Single-residue replacements in a minibinder designed against ZapA

The target was cell division protein ZapA from Ruminococcus sp.

Target sequence: MINRVKVVLCGKEYILQTEDAPSYVYQLAKNLEKRISDITENNPRVSAHSAVMMVALSTMDELTKANNSVEVIRSQVKEYVDEAGKARLERDAALREIDVLKAKIEQLENINKLKSLKDSIQTDAPQKKQKQSAPEHTDADAAAPAHDDTQQLPLTESDEA

Starting binder sequence: MDMQEFSRRLARRAVEEGMTAEEVFEEIRRYARENGLDEDDFSFALVLFVFYYGQALRRANRRS

A model of the two together, with the target as the first chain:
């Protein structure tokens, strides 16, 4: 849909045709007129036509630089998302490996218990300790795990395209 | 061609070819000479270009 927005430039009215929403374009036109009038009001020797030229040049430069910055940031975000995905996969694989090792440890502990029971039946040594000594789950190693949960979640709303 | 269409096409070209501001302003000056535009209409062509340049940049960003 083509919308028509009235713009006043150098004392003349013009019609701007655009597909953008009229309220949005109207605000842009008002901001542009303000930038131009600020120049002429603060610099009486600058003609209105020169002020328009200055604003147009400045605006094109700003738009170009902002667009270039957006492209750089978009590329960097893609790299970070890819690296975060790889790190998550590696973490999940490591967690699965830990589960496998825990199961293996339990299996070996059960084998050792059966072996110890068999040896106890054959040697009948008096066992005086029901002393449940502090288990080897001492907290000394729990304080040093390197698993760091500070991996940030990327902002996923990058559908700027 | 009229001013609206000229500015729209120039803006698309500027984004696609990476035109400098000097190159753009020279094209607008050439159009103004060929069509006998006064200073007021030349100023309006600059404003039209800037509006369409912003739109062309946003459209190019959506496609990537």
């Amino acid at each position: 849909m083509i919308n028509r927005v009235k713009v006043v430039l150098c004392g003349k009215e013009y019609i701007l045709q655009t597909e953008d929403a009229p309220s949005y374009v109207y605000q842009l036109a008002k901001n542009l007129e303000k930038r131009i009038s600020d120049i002429t009001e603060n610099n009486p020797r600058v003609s209105a036509h020169s002020a328009v030229m200055m604003v147009a040049l400045s605006t094109m430069d700003e738009l170009t630089k902002a667009n270039n910055s957006v492209e750089v940031i978009r590329s960097q975000v893609k790299e970070y998302v890819d690296e975060a995905g790889k790190a998550r996969l590696e973490r999940d694989a490591a967690l699965r490996e830990i589960d496998v090792l825990k199961a293996k440890i339990e299996q070996l502990e059960n084998i050792n218990k059966l072996k110890s029971l068999k040896d106890s039946i054959q040697t009948d040594a008096p066992q005086k300790k029901q002393k449940q000594s502090a288990p080897e789950h001492t907290d000394a190693d729990a304080a040093a795990p390197a698993h760091d949960d500070t991996q940030q979640l990327p902002l996923t709303e990058s559908d700027e395209a | 061609m009229d001013m609206q269409e000229f500015s729209r096409r120039l803006a698309r070209r500027a984004v696609e070819e990476g035109m400098t501001a000097e190159e753009v302003f020279e094209e607008i000056r050439r159009y103004a000479r060929e069509n006998g535009l006064d200073e007021d209409d030349f100023s309006f062509a600059l404003v039209l270009f800037v509006f369409y340049y912003g739109q062309a940049l946003r459209r190019a960003n959506r496609r990537s």

All structures and all effects on binding described here were computational predictions, and none was measured experimentally.

(1) F44N was made in the starting design, which served as the first working design. F44, in binder helix 3, lay against the target strand residues L9 and Y14. The replacement was predicted to be strongly deleterious and was discarded. N44 hydrogen-bonded to target Y14 but no longer reached L9, and neighboring hydrogen bonds were rearranged. A small polar amide was probably a poor substitute for a hydrophobic ring on this surface.

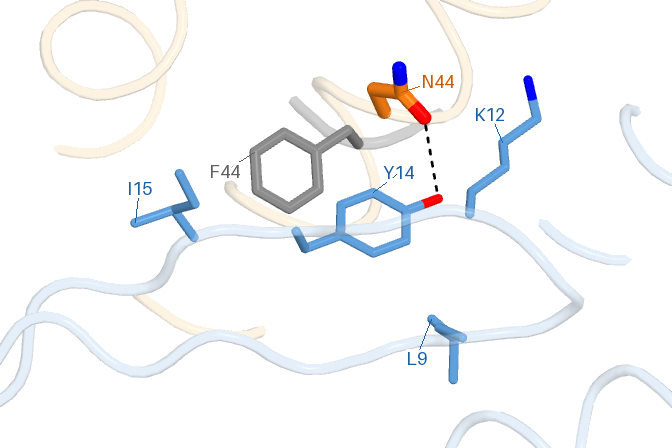
F44N beside target L9, K12, Y14 and I15, with the old side chain in gray, the new one in orange and target residues in blue. Dashes in these pictures mark polar contacts in a single prediction; the text goes by what most predictions agree on, which may be fewer bonds.

(2) L46V shortened a helix 3 side chain that touched target V52 and M53. The calculation favored this mutant, which became the working design. V46 retained only the M53 contact, and a few interactions elsewhere disappeared. The contacts did not explain the gain, although the smaller side chain may have let the binder sit more comfortably against the target helix.

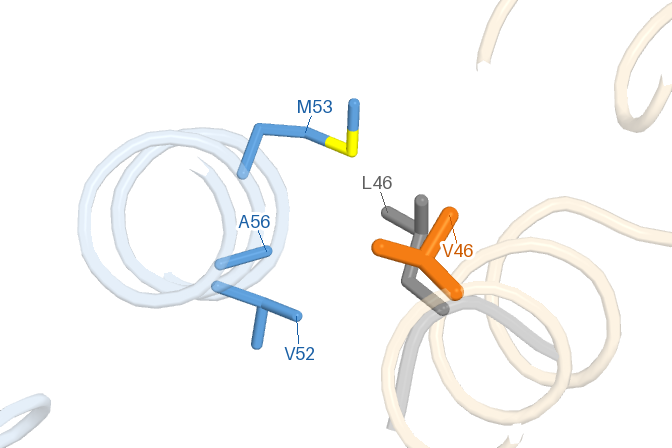
L46V with target V52, M53 and A56.

(3) Y31F removed the hydroxyl from a residue in binder helix 2 that had no persistent contact with the target. The change was predicted to be neutral and was not retained. F31 also stayed clear of the target, so the hydroxyl presumably contributed little to the interface.

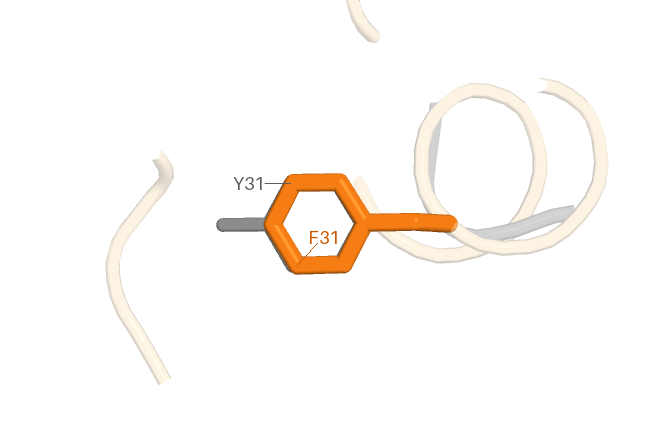
Y31F, with no target residue near enough to be drawn.

(4) R8I exchanged a charged side chain for a hydrophobic one in binder helix 1, where R8 made no stable target contact. The calculation showed no preference, and R8 was kept. I8 found no partner either, which likely explained why so different a side chain had so little effect.

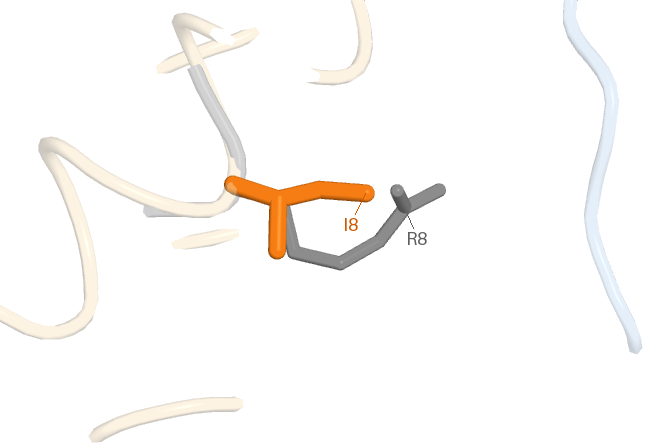
R8I, at a position with no target residue within drawing distance.

(5) Y52L replaced a helix 3 tyrosine that only grazed target L16 and Q17. This mutant was predicted to be neutral, leaving the working design unchanged. L52 had no lasting contact with the target, suggesting that the ring's marginal contacts were dispensable.

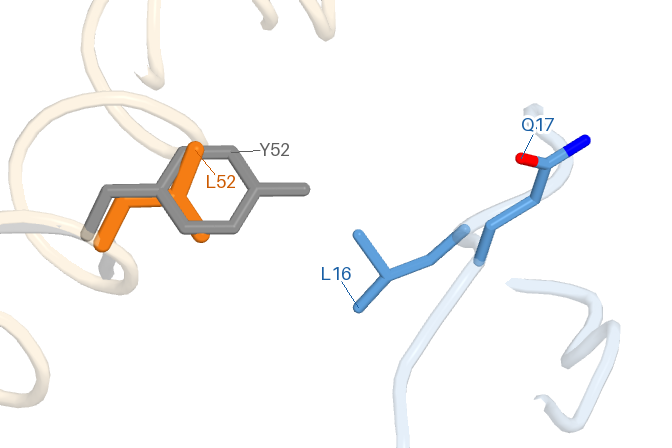
Y52L next to target L16 and Q17.

(6) V46P altered the helix 3 valine that rested on target M53. It was strongly disfavored by the calculation, and valine remained. P46 still touched M53, but the salt bridge from binder D38 to target K12 and a backbone hydrogen bond from binder D40 to target Y14 were lost, while other contacts formed. Proline lacks the backbone NH needed for helical hydrogen bonding and may have distorted the main binding helix.

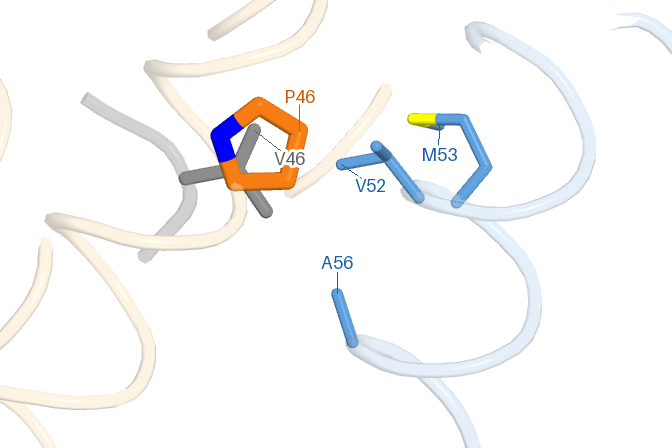
V46P near target V52, M53 and A56.

(7) Y53F was made in helix 3, where Y53 contacted target M60 and L63 and hydrogen-bonded to T64. The predicted effect was neutral, and the mutant was set aside. F53 preserved both hydrophobic contacts without the T64 bond, while binder Q4 gained a hydrogen bond to the backbone of target I15. The ring appeared to matter more than its hydroxyl.

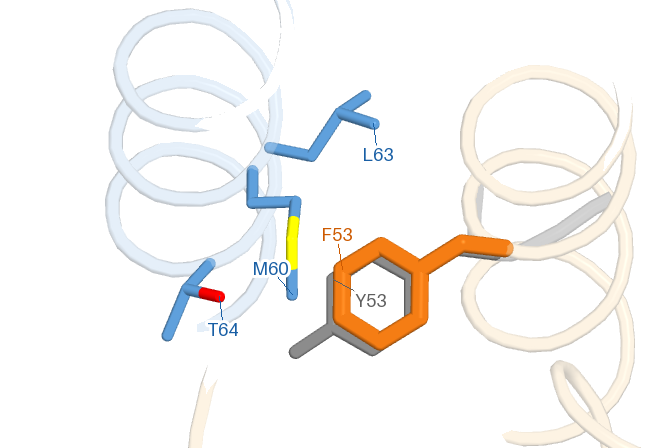
Y53F with target M60, L63 and T64.

(8) V47L enlarged a helix 3 residue nestled against target L9 and L32. The calculation strongly disfavored it, so V47 stayed. L47 kept both contacts and added target V52, and new polar interactions appeared elsewhere, including a salt bridge between binder R58 and target D20. The additional contacts did not account for the outcome; leucine may have overfilled a pocket suited to valine.

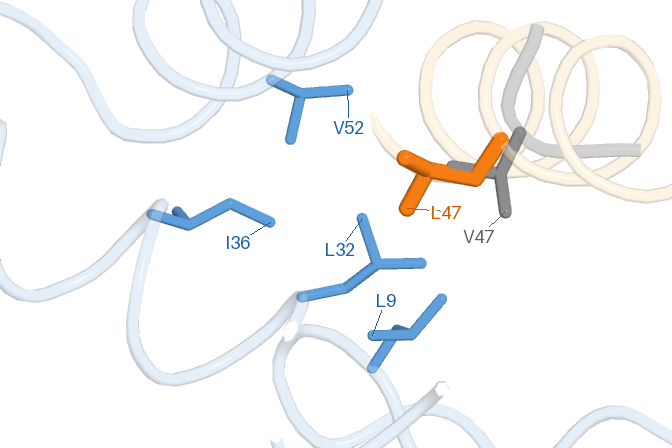
V47L among target L9, L32, I36 and V52.

(9) Q4H changed a helix 1 glutamine that lay against target Q17 and hydrogen-bonded to its backbone. This replacement was predicted to be highly deleterious and was dropped. H4 still touched Q17 but lacked the hydrogen bond. Binder R8 and R58 gained polar contacts, whereas binder F51 lost target L16 and L28, and binder Q55 lost its bond to target D20. The rigid imidazole probably could not meet the strand edge as the flexible amide had, shifting the binder.

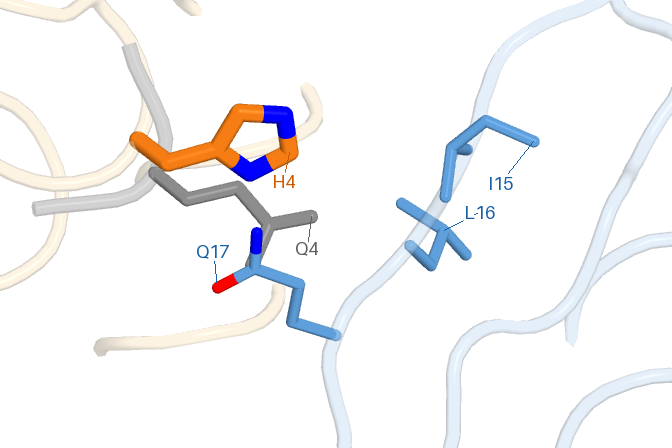
Q4H alongside target I15, L16 and Q17.

(10) F44H placed an imidazole at the helix 3 site where phenylalanine covered target L9 and Y14. The mutant was strongly disfavored by the calculation and was not carried forward. No reliable binding mode was obtained, so its contacts could not be assigned. Together with F44N, it suggested that this site needed a large nonpolar side chain and that aromatic character alone was insufficient.

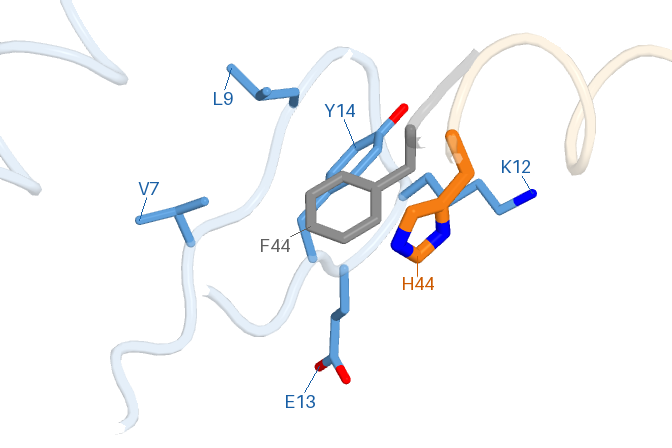
F44H with target V7, L9, K12, E13 and Y14.

(11) F51Y added a hydroxyl to a helix 3 ring that contacted target L16 and L28. The replacement was predicted to be beneficial and joined L46V in the working design. Y51 maintained both contacts and hydrogen-bonded to target T18 and D20, while binder Q55 gave up its bond to D20. Tyrosine probably suited this boundary because its ring could stay on the hydrophobic surface while its hydroxyl reached the polar rim.

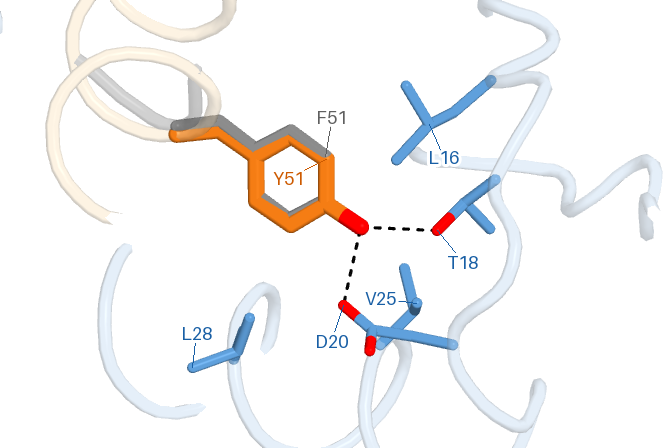
F51Y surrounded by target L16, T18, D20, V25 and L28.

(12) D40N removed a negative charge near the start of helix 3. D40 touched target K12 and hydrogen-bonded to target H49 and, through its backbone, to target Y14. The calculation neither favored nor disfavored the mutant, and D40 was retained. N40 kept these interactions and added hydrogen bonds to Y14 and the backbone of target L9. The new bonds may have offset the loss of charge beside K12, or the charge may have mattered little.

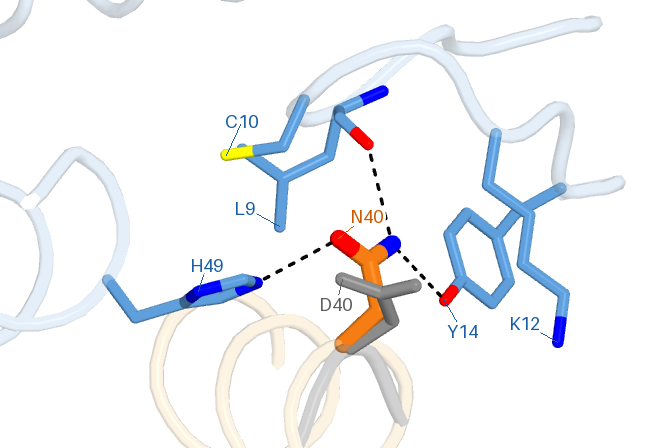
D40N near target L9, C10, K12, Y14 and H49.

(13) G54A introduced a methyl group in helix 3, where glycine made only glancing contact with target L63. It was predicted to be neutral and was not adopted. A54 rested against L63, so there was apparently room for the methyl, but this small contact brought no evident advantage.

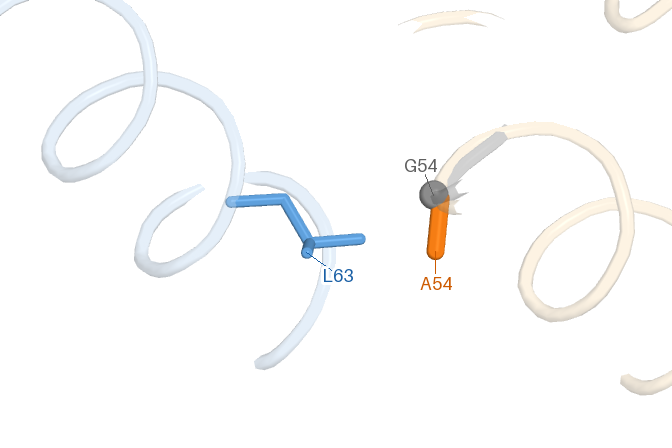
G54A beside target L63.

(14) V50W substituted tryptophan for a helix 3 valine that faced target A56 and T59. A large deleterious effect was predicted, and the working design kept V50. The complex could not be modelled with confidence. The indole was probably too bulky for the narrow space between the binder and target helices.

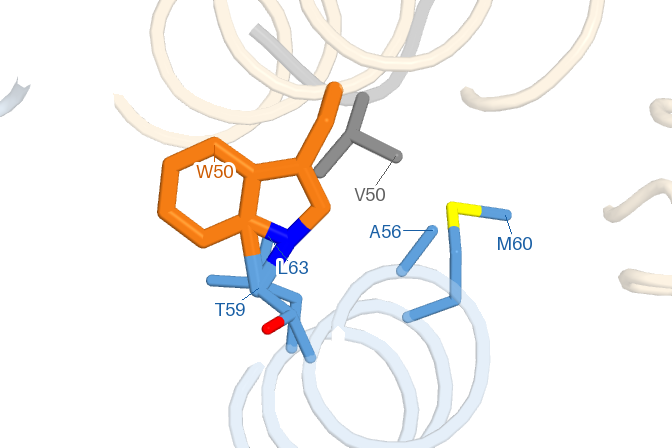
V50W with target A56, T59, M60 and L63.

(15) F25Y added a hydroxyl to a helix 2 ring that leaned on target M53. The calculation disfavored this mutant, though not severely, and F25 was kept. Y25 still contacted M53 but formed no hydrogen bond with the target, and binder A21 lost contact with target M60. Unlike that of binder Y51, this hydroxyl seemed to meet a nonpolar surface that offered it no partner.

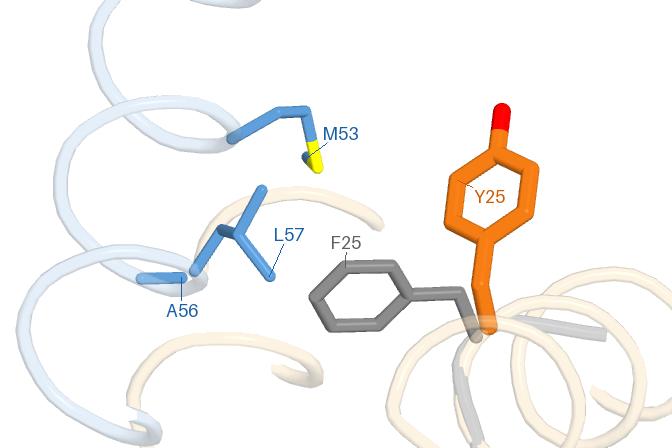
F25Y facing target M53, A56 and L57.

(16) V47F put an aromatic ring in place of the helix 3 valine that touched target L9 and L32. It was predicted to be strongly deleterious and was rejected. F47 retained L32 but contacted target V7 instead of L9, and binder E39 gained a hydrogen bond to target H49. As with V47L, the likely cause was excess volume in a tight hydrophobic pocket.

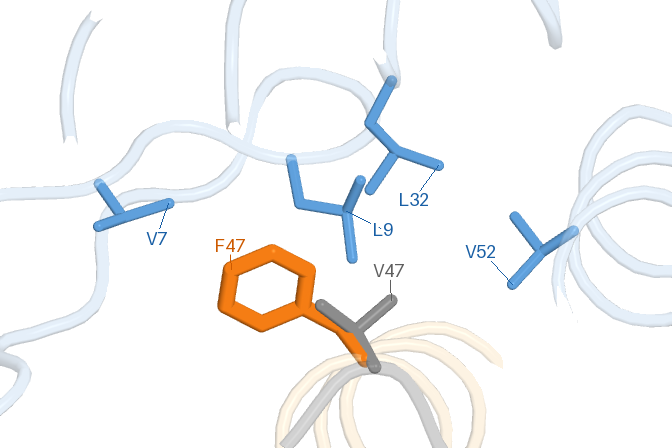
V47F among target V7, L9, L32 and V52.

(17) E39K reversed the charge of a residue at the start of helix 3 that lay against target H49. The mutant was neutral in the calculation, so E39 remained. K39 touched H49 as well, suggesting that this contact depended little on the sign of the charge.

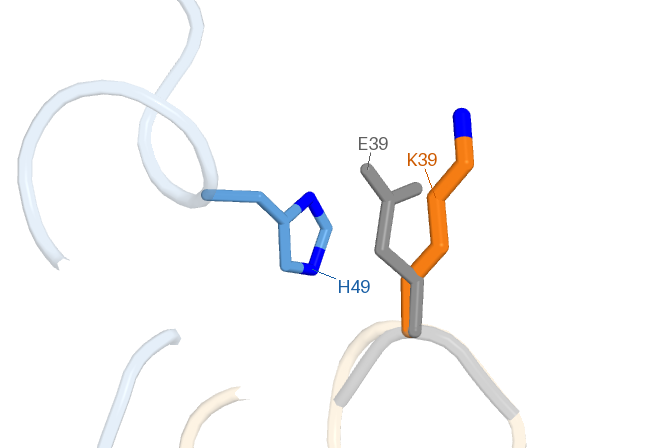
E39K next to target H49.

The best design overall carried L46V and F51Y. It was strongly favored over the starting design by the calculation, and its interface was modelled with confidence.

Final binder sequence: MDMQEFSRRLARRAVEEGMTAEEVFEEIRRYARENGLDEDDFSFAVVLFVYYYGQALRRANRRS

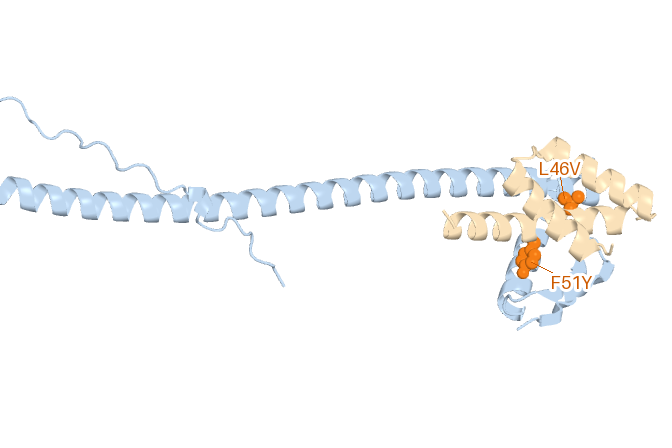
The final complex, with the target in pale blue, the binder in pale orange and the side chains that differ from the starting design as orange spheres.

Overall, the predictions favored a binder whose helix 3 laid closely fitting hydrophobic side chains across the target's strands and helices. At the core, they favored phenylalanine at binder position 44, on target L9 and Y14, and valines at positions 46 (on target M53), 47 (on target L9 and L32) and 50 (on target A56 and T59). Binder F25 added a nonpolar contact with target M53, and an aromatic ring at position 53, with or without a hydroxyl, covered target M60 and L63.

Polar groups were favored where the target supplied partners: tyrosine at binder position 51, reaching target T18 and D20, and glutamine at position 4, bonding to the backbone of target Q17. Binder D38, D40 and D41 formed a polar network with target K12, Y14 and H49, although only D40 was varied and its charge proved dispensable in the calculation. Binder positions 8, 31, 39, 52 and 54 each tolerated the one replacement tried. The predictions argued against extra bulk at 47 and 50, polar side chains at 44, an unpaired hydroxyl at 25, histidine at 4 and proline at 46, and they did not consistently reward a greater number of contacts.